A tyrosine on a target helix, flanked by arginine and lysine, lies at the centre of this site on an HTH merR-type domain-containing protein. The binder is a 91-residue minibinder. All structures and binding outcomes here are computed predictions, not measurements.

Target sequence: MTIQQVSRLSGLSEPTLRYYEKIGLIPAVDRDRDSGHRRYHPGVVDTIRSLGCLRSTGTSVQDMRAYLGHLDEGAQGAAPLRDLFRRNAERLEREMALMEVRLRYLRLKADMWDARERGDADAERRAIEEVTDVMDAL

Starting binder: SGLSLEEYKEEFAEILEEHNVKPSEEIVKDIVKFAKKVKKDLNLDNSETIDEVIDLFVEYADENGIEDDGDFNDMVISLLEEIQEELEEED

That tyrosine is Tyr19, and the binder meets it with helices 3 and 4. Every replacement is in the binder, and each round starts from, and is compared with, the best design so far.

## Round 1

Problem. In helix 3, Ser47 hydrogen-bonds to target Arg18, and Asp55 forms a salt bridge with target Lys22. Is the S47L, D55S variant predicted to bind less well?

Solution. Yes, far less well, and it is discarded. No reliable pose emerges. Losing two polar links is a plausible cause.

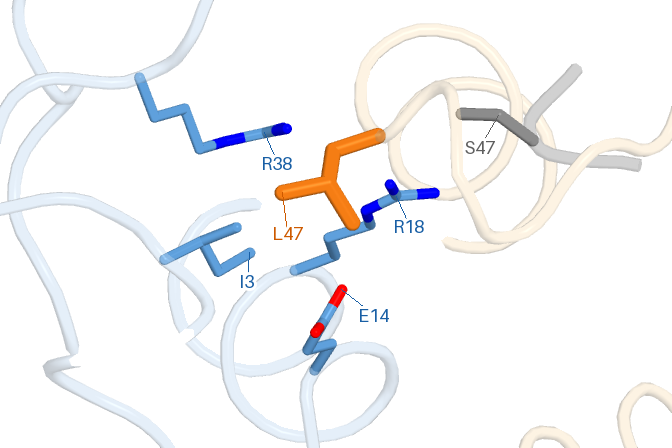
S47L overlaid on the earlier pose, with the old side chain gray, the new one orange and target residues, including Arg18 and Arg38, blue. Dashes in these pictures mark polar contacts in a single prediction; some don't hold up in repeat predictions, and the text doesn't count them.

## Round 2

Problem. Asp55 pairs with target Lys22, and Leu80 in helix 4 rests against target Tyr19. How would you rate D55H with L80F?

Solution. Very harmful to predicted binding, so neither stays. The binder's placement becomes uncertain. Histidine lacks the negative charge, and phenylalanine may crowd the tyrosine.

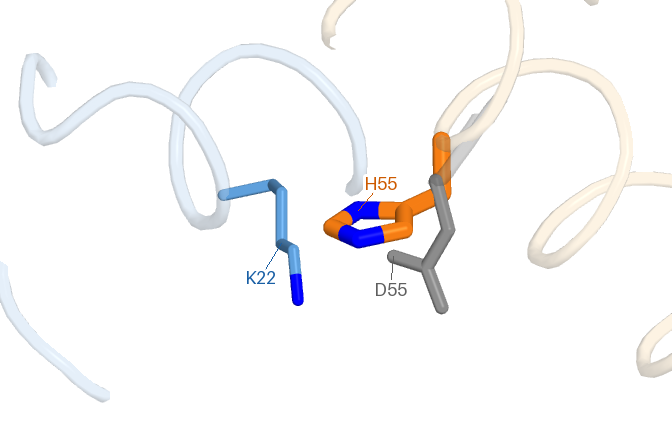
D55H overlaid on the earlier pose, beside target Lys22.

## Round 3

Problem. In helix 4, Ile77 touches target Thr16, Tyr20 and Arg55, while Glu81 hydrogen-bonds to target Ser13 and Thr16. With I77F and E81K, would predicted binding get stronger?

Solution. No, it would weaken greatly, and the pair is dropped. There is no dependable pose, but the ring may be too bulky, and lysine brings positive charge to an already basic site.

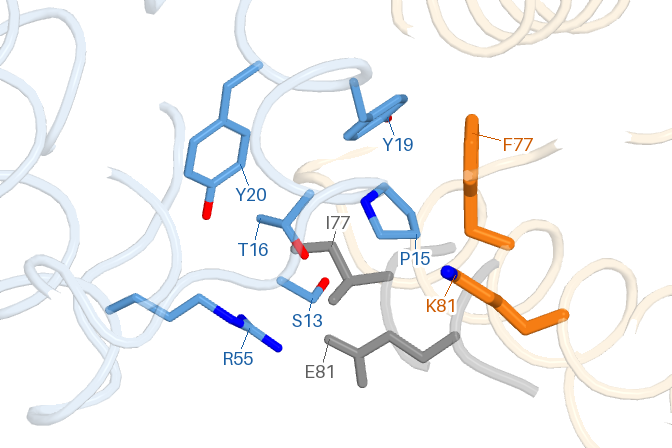
I77F and E81K overlaid on the earlier pose, near target Ser13, Thr16 and Tyr20.

## Round 4

Problem. Ser47 bonds to target Arg18, and Asp74 in helix 4 pairs with target Arg55. Can S47M with D74F be regarded as beneficial?

Solution. No, the pair is predicted to be highly detrimental, and the starting design stands. The complex is uncertain. Large nonpolar groups may suit these arginines poorly.

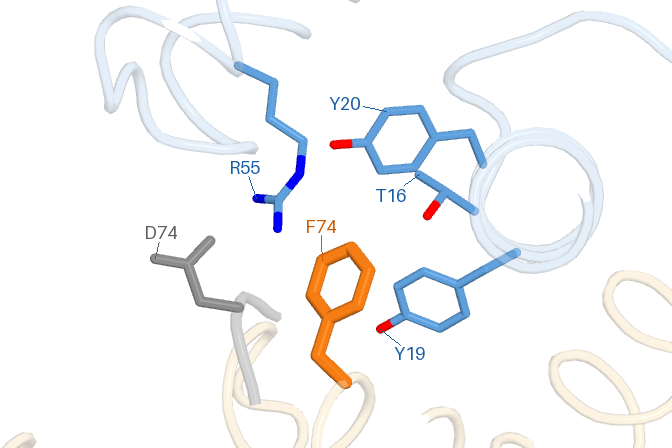
D74F overlaid on the earlier pose, near target Tyr20 and Arg55.

## Round 5

Problem. Asp51 in helix 3 forms a salt bridge with target Arg18, and Val76 in helix 4 touches target Tyr19. Is the D51E, V76F variant expected to bind less well?

Solution. Yes, much less well, so it is set aside. It finds no convincing placement. Charge is preserved, which suggests trouble with added size at either position.

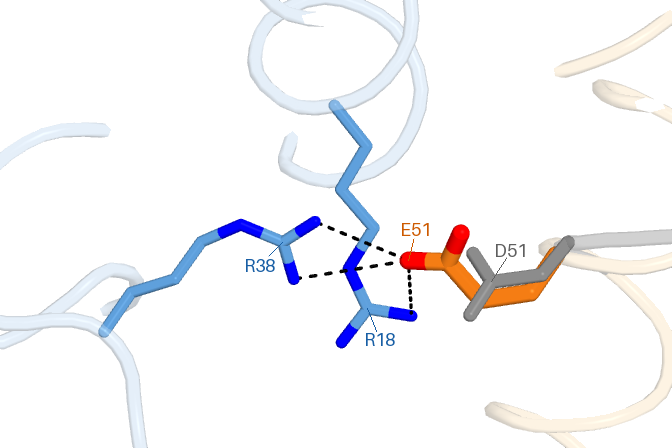
D51E beside target Arg18 and Arg38.

## Round 6

Problem. Ser47 hydrogen-bonds to target Arg18, while Asp62, also in helix 3, has no lasting target contact. How would you rate S47G with D62E?

Solution. Beneficial, by prediction, and both carry forward. Gly47 bonds to Arg18 through its backbone, while Glu62 still has no steady partner. Asp51 gains a salt bridge with target Arg38, and binder Asn73 and Ile77 settle against target Tyr19. Removing the serine side chain may allow a closer approach, though neither replacement is tested alone.

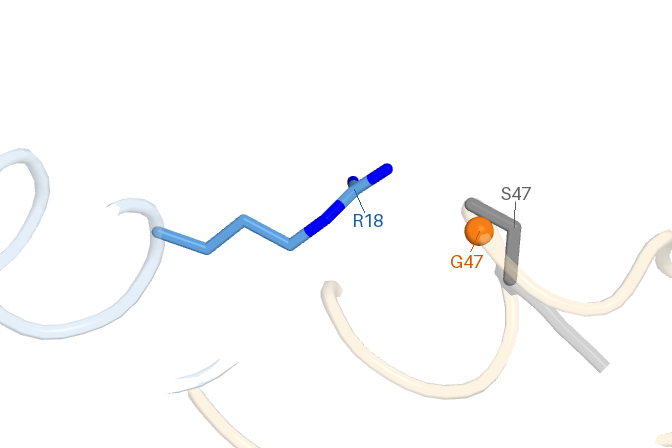
S47G beside target Arg18.

## Round 7

Problem. Loop residue Asp68 pairs with target Arg65, and Gly70 in helix 4 makes no steady contact. With D68E and G70E, would predicted binding get stronger?

Solution. Yes, and both are kept. Glu68 retains the salt bridge and also lies against Arg65, while Glu70 reaches target Ser60. The extra reach of either side chain may explain the gain.

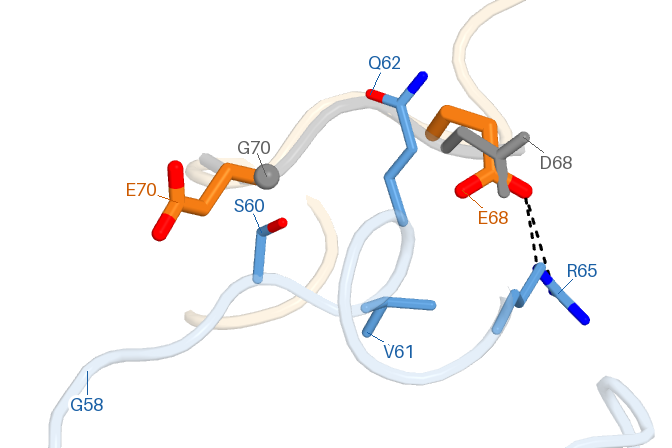
D68E and G70E near target Ser60, Val61 and Arg65.

## Round 8

Problem. Asn73 in helix 4 hydrogen-bonds to target Tyr19 and touches Val61. Glu81 bonds to target Ser13 and touches Pro15. Can N73H with E81D be considered beneficial?

Solution. No, predicted binding suffers badly, and neither stays. The pose shifts and both positions lose steady contact. Binder Ile50 also leaves target Arg18, and Ile77 leaves target Thr16 and Arg55. Aspartate may be too short to reach Ser13, but this round cannot separate the replacements.

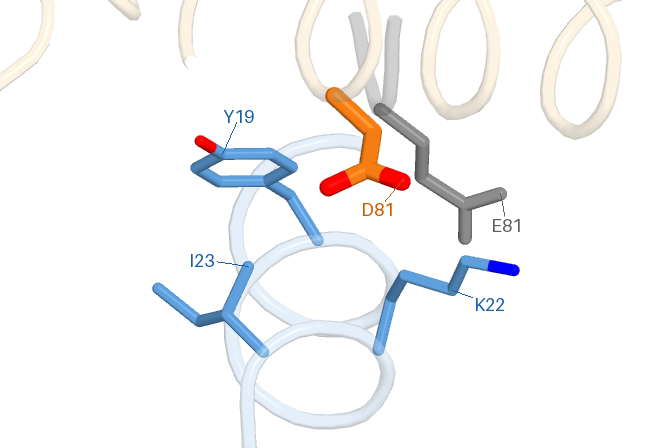
E81D with the old binder overlaid on the new pose, showing target Tyr19, Lys22 and Ile23.

## Round 9

Problem. Asp51 bridges target Arg18 and Arg38, and Leu80 touches target Tyr19. Is the D51M, L80F variant predicted to bind less well than the best design so far?

Solution. Yes, by a wide margin, and it is dropped. No trustworthy pose results. Methionine cannot form salt bridges, a likely cost, although L80F, shared with round 2, may also hurt.

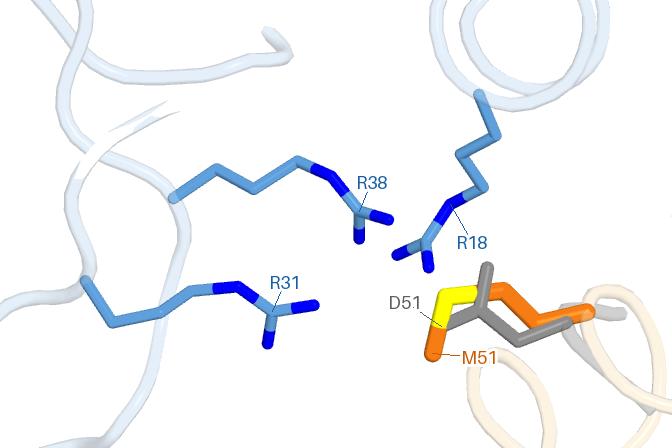
D51M overlaid on the earlier pose, near target Arg18, Arg31 and Arg38.

## Round 10

Problem. Ile54 in helix 3 nestles among target Arg18, Tyr19 and Lys22, while Asn73 meets target Tyr19 and Val61. How would you rate I54L with N73W?

Solution. Severely harmful in the prediction, so neither is kept. The new contacts are uncertain. Tryptophan may overfill the space beside Tyr19, or leucine's different branching may fit poorly.

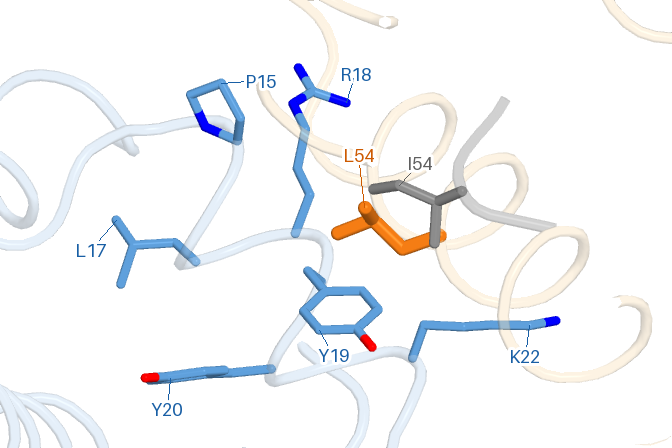
I54L overlaid on the earlier pose, near target Arg18, Tyr19 and Lys22.

## Round 11

Problem. Ile54 touches target Arg18, Tyr19 and Lys22, and Ile77 touches target Thr16, Tyr19, Tyr20 and Arg55. With I54V and I77L, would modelled binding get stronger?

Solution. No, it would weaken sharply, and both isoleucines stay. The variant cannot be placed reliably. Both replacements remain hydrophobic, so shape probably matters at one or both positions.

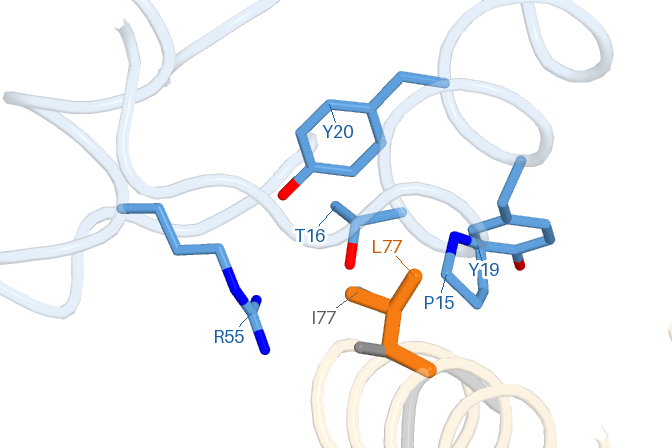
I77L overlaid on the earlier pose, near target Thr16, Tyr19, Tyr20 and Arg55.

## Round 12

Problem. Val58 in helix 3 touches target Lys22, and Glu68 pairs with target Arg65. Can V58W with E68Y be regarded as beneficial?

Solution. No, the computed effect is strongly detrimental, and both are discarded. No clear pose appears. The large rings may not fit, and tyrosine gives up the charge that complements Arg65.

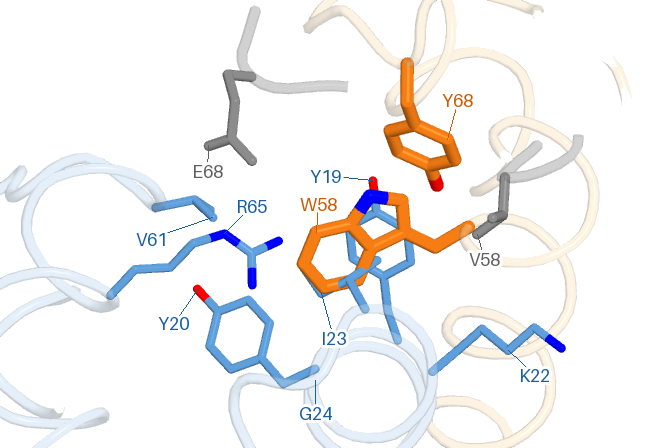
V58W and E68Y overlaid on the earlier pose, near target Lys22, Ile23 and Arg65.

## Round 13

Problem. Asn73 bonds to target Tyr19 and touches Val61, while Asp74 pairs with target Arg55. Is the N73H, D74N variant predicted to bind less well?

Solution. No, it is expected to bind better, and both carry forward. His73 keeps asparagine's contacts and also leans against Tyr19, while Asn74 only grazes Arg55. The ring's added contact may outweigh the lost salt bridge. Since histidine is accommodated here, E81D becomes the likelier cause of the loss in round 8.

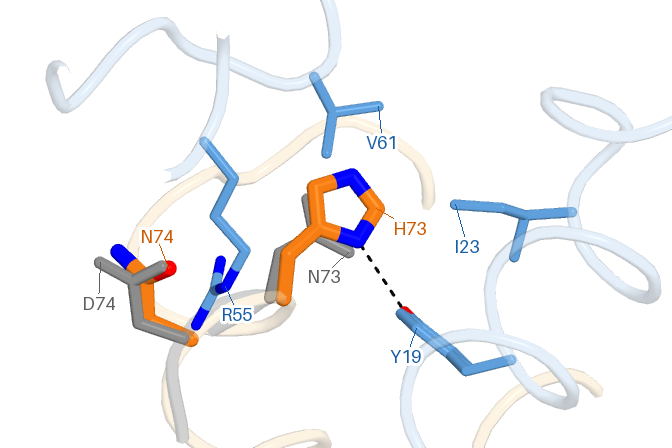
N73H and D74N near target Tyr19, Arg55 and Val61.

## Round 14

Problem. Glu68 pairs with target Arg65, and His73 hydrogen-bonds to target Tyr19 and touches Val61. How would you rate E68Q with H73V?

Solution. Harmful to predicted binding, so neither stays. Gln68 trades the salt bridge for a hydrogen bond to Tyr19. Val73 touches Tyr19 and Val61 but loses its hydrogen bond, and Ile77 parts from target Thr16 and Arg55. The new bond apparently cannot repay these losses.

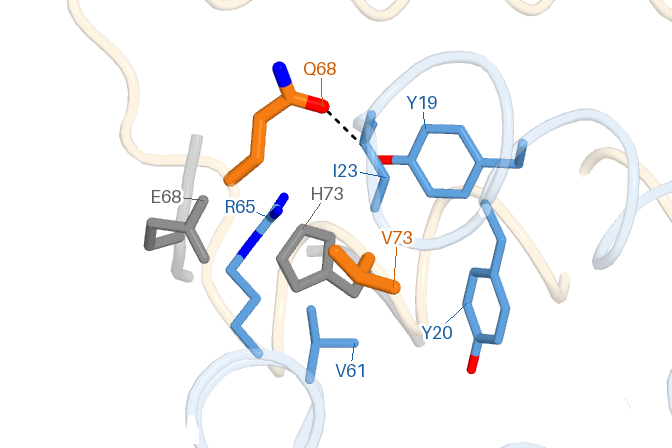
H73V and E68Q near target Tyr19, Val61 and Arg65.

## Round 15

Problem. Glu70 touches target Ser60 and hydrogen-bonds to the backbone of target Val61, while Val76 contacts target Tyr19. With E70G and V76S, would predicted binding get stronger?

Solution. No, it would weaken, and the pair is dropped. Gly70 has no steady partner, though Ser76 still meets Tyr19. Binder Val58, Glu68 and Asp69 gain contact with target Tyr19, Val61 and Gln62 respectively, while Ile77 loses target Tyr20 and Leu80 loses target Pro15. The missing backbone bond or serine's smaller nonpolar surface could be responsible.

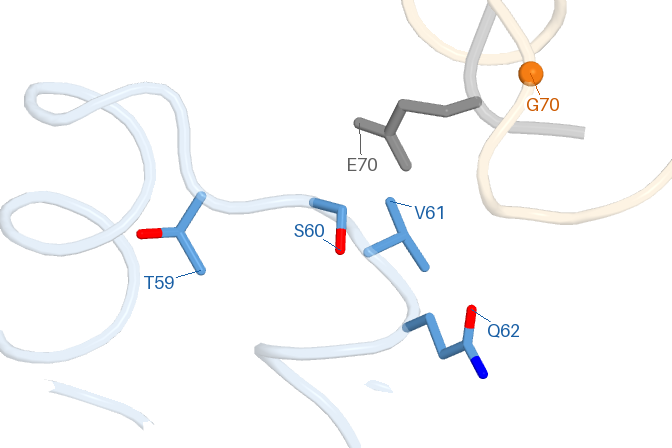
E70G beside target Ser60 and Val61.

## Round 16

Problem. Glu68 pairs with target Arg65, and His73 meets target Tyr19 and Val61. Can E68P with H73Q be considered beneficial?

Solution. No, predicted binding falls steeply, and neither is kept. The pose is unresolved. Proline removes the charge and may distort the loop, while glutamine lacks histidine's ring.

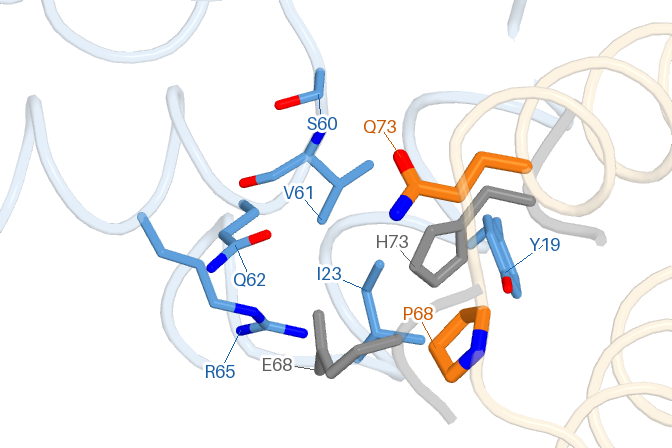
H73Q and E68P overlaid on the earlier pose, near target Tyr19, Val61 and Arg65.

## What the target wants

The best design overall comes from round 13. It carries S47G, D62E, D68E, G70E, N73H and D74N, has a confidently modelled interface, and is predicted to bind far better than the start.

Final binder: SGLSLEEYKEEFAEILEEHNVKPSEEIVKDIVKFAKKVKKDLNLDNGETIDEVIDLFVEYAEENGIEEDEDFHNMVISLLEEIQEELEEED

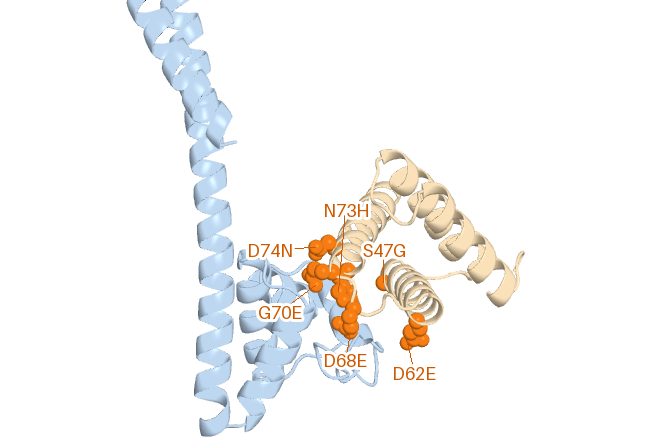
The final complex, with the target pale blue, the binder pale orange and side chains that differ from the start as orange spheres.

The predictions favor surrounding target Tyr19 with the binder's branched, nonpolar Ile54, Val76 and Ile77, together with His73, which offers both a ring and a hydrogen bond. Binder Ile50, Leu80 and Gln84 cover target Pro15, and Val58 rests against target Lys22.

Around this core, they favor binder acids facing target bases: Asp51 for Arg18 and Arg38, Asp55 for Lys22, and Glu68 for Arg65. Position 74 can do without its charge. Glutamates at 70 and 81 reach the target's Val61 backbone and Ser13 respectively, and glycine at 47 bonds to target Arg18 through its own backbone.

Because the replacements come in pairs, advice on any single position is an inference. The predictions argue against adding bulk at 47, placing phenylalanine or tryptophan in the interface, reshaping the core isoleucines, and removing or shortening the acids at 51, 55, 68, 70 and 81.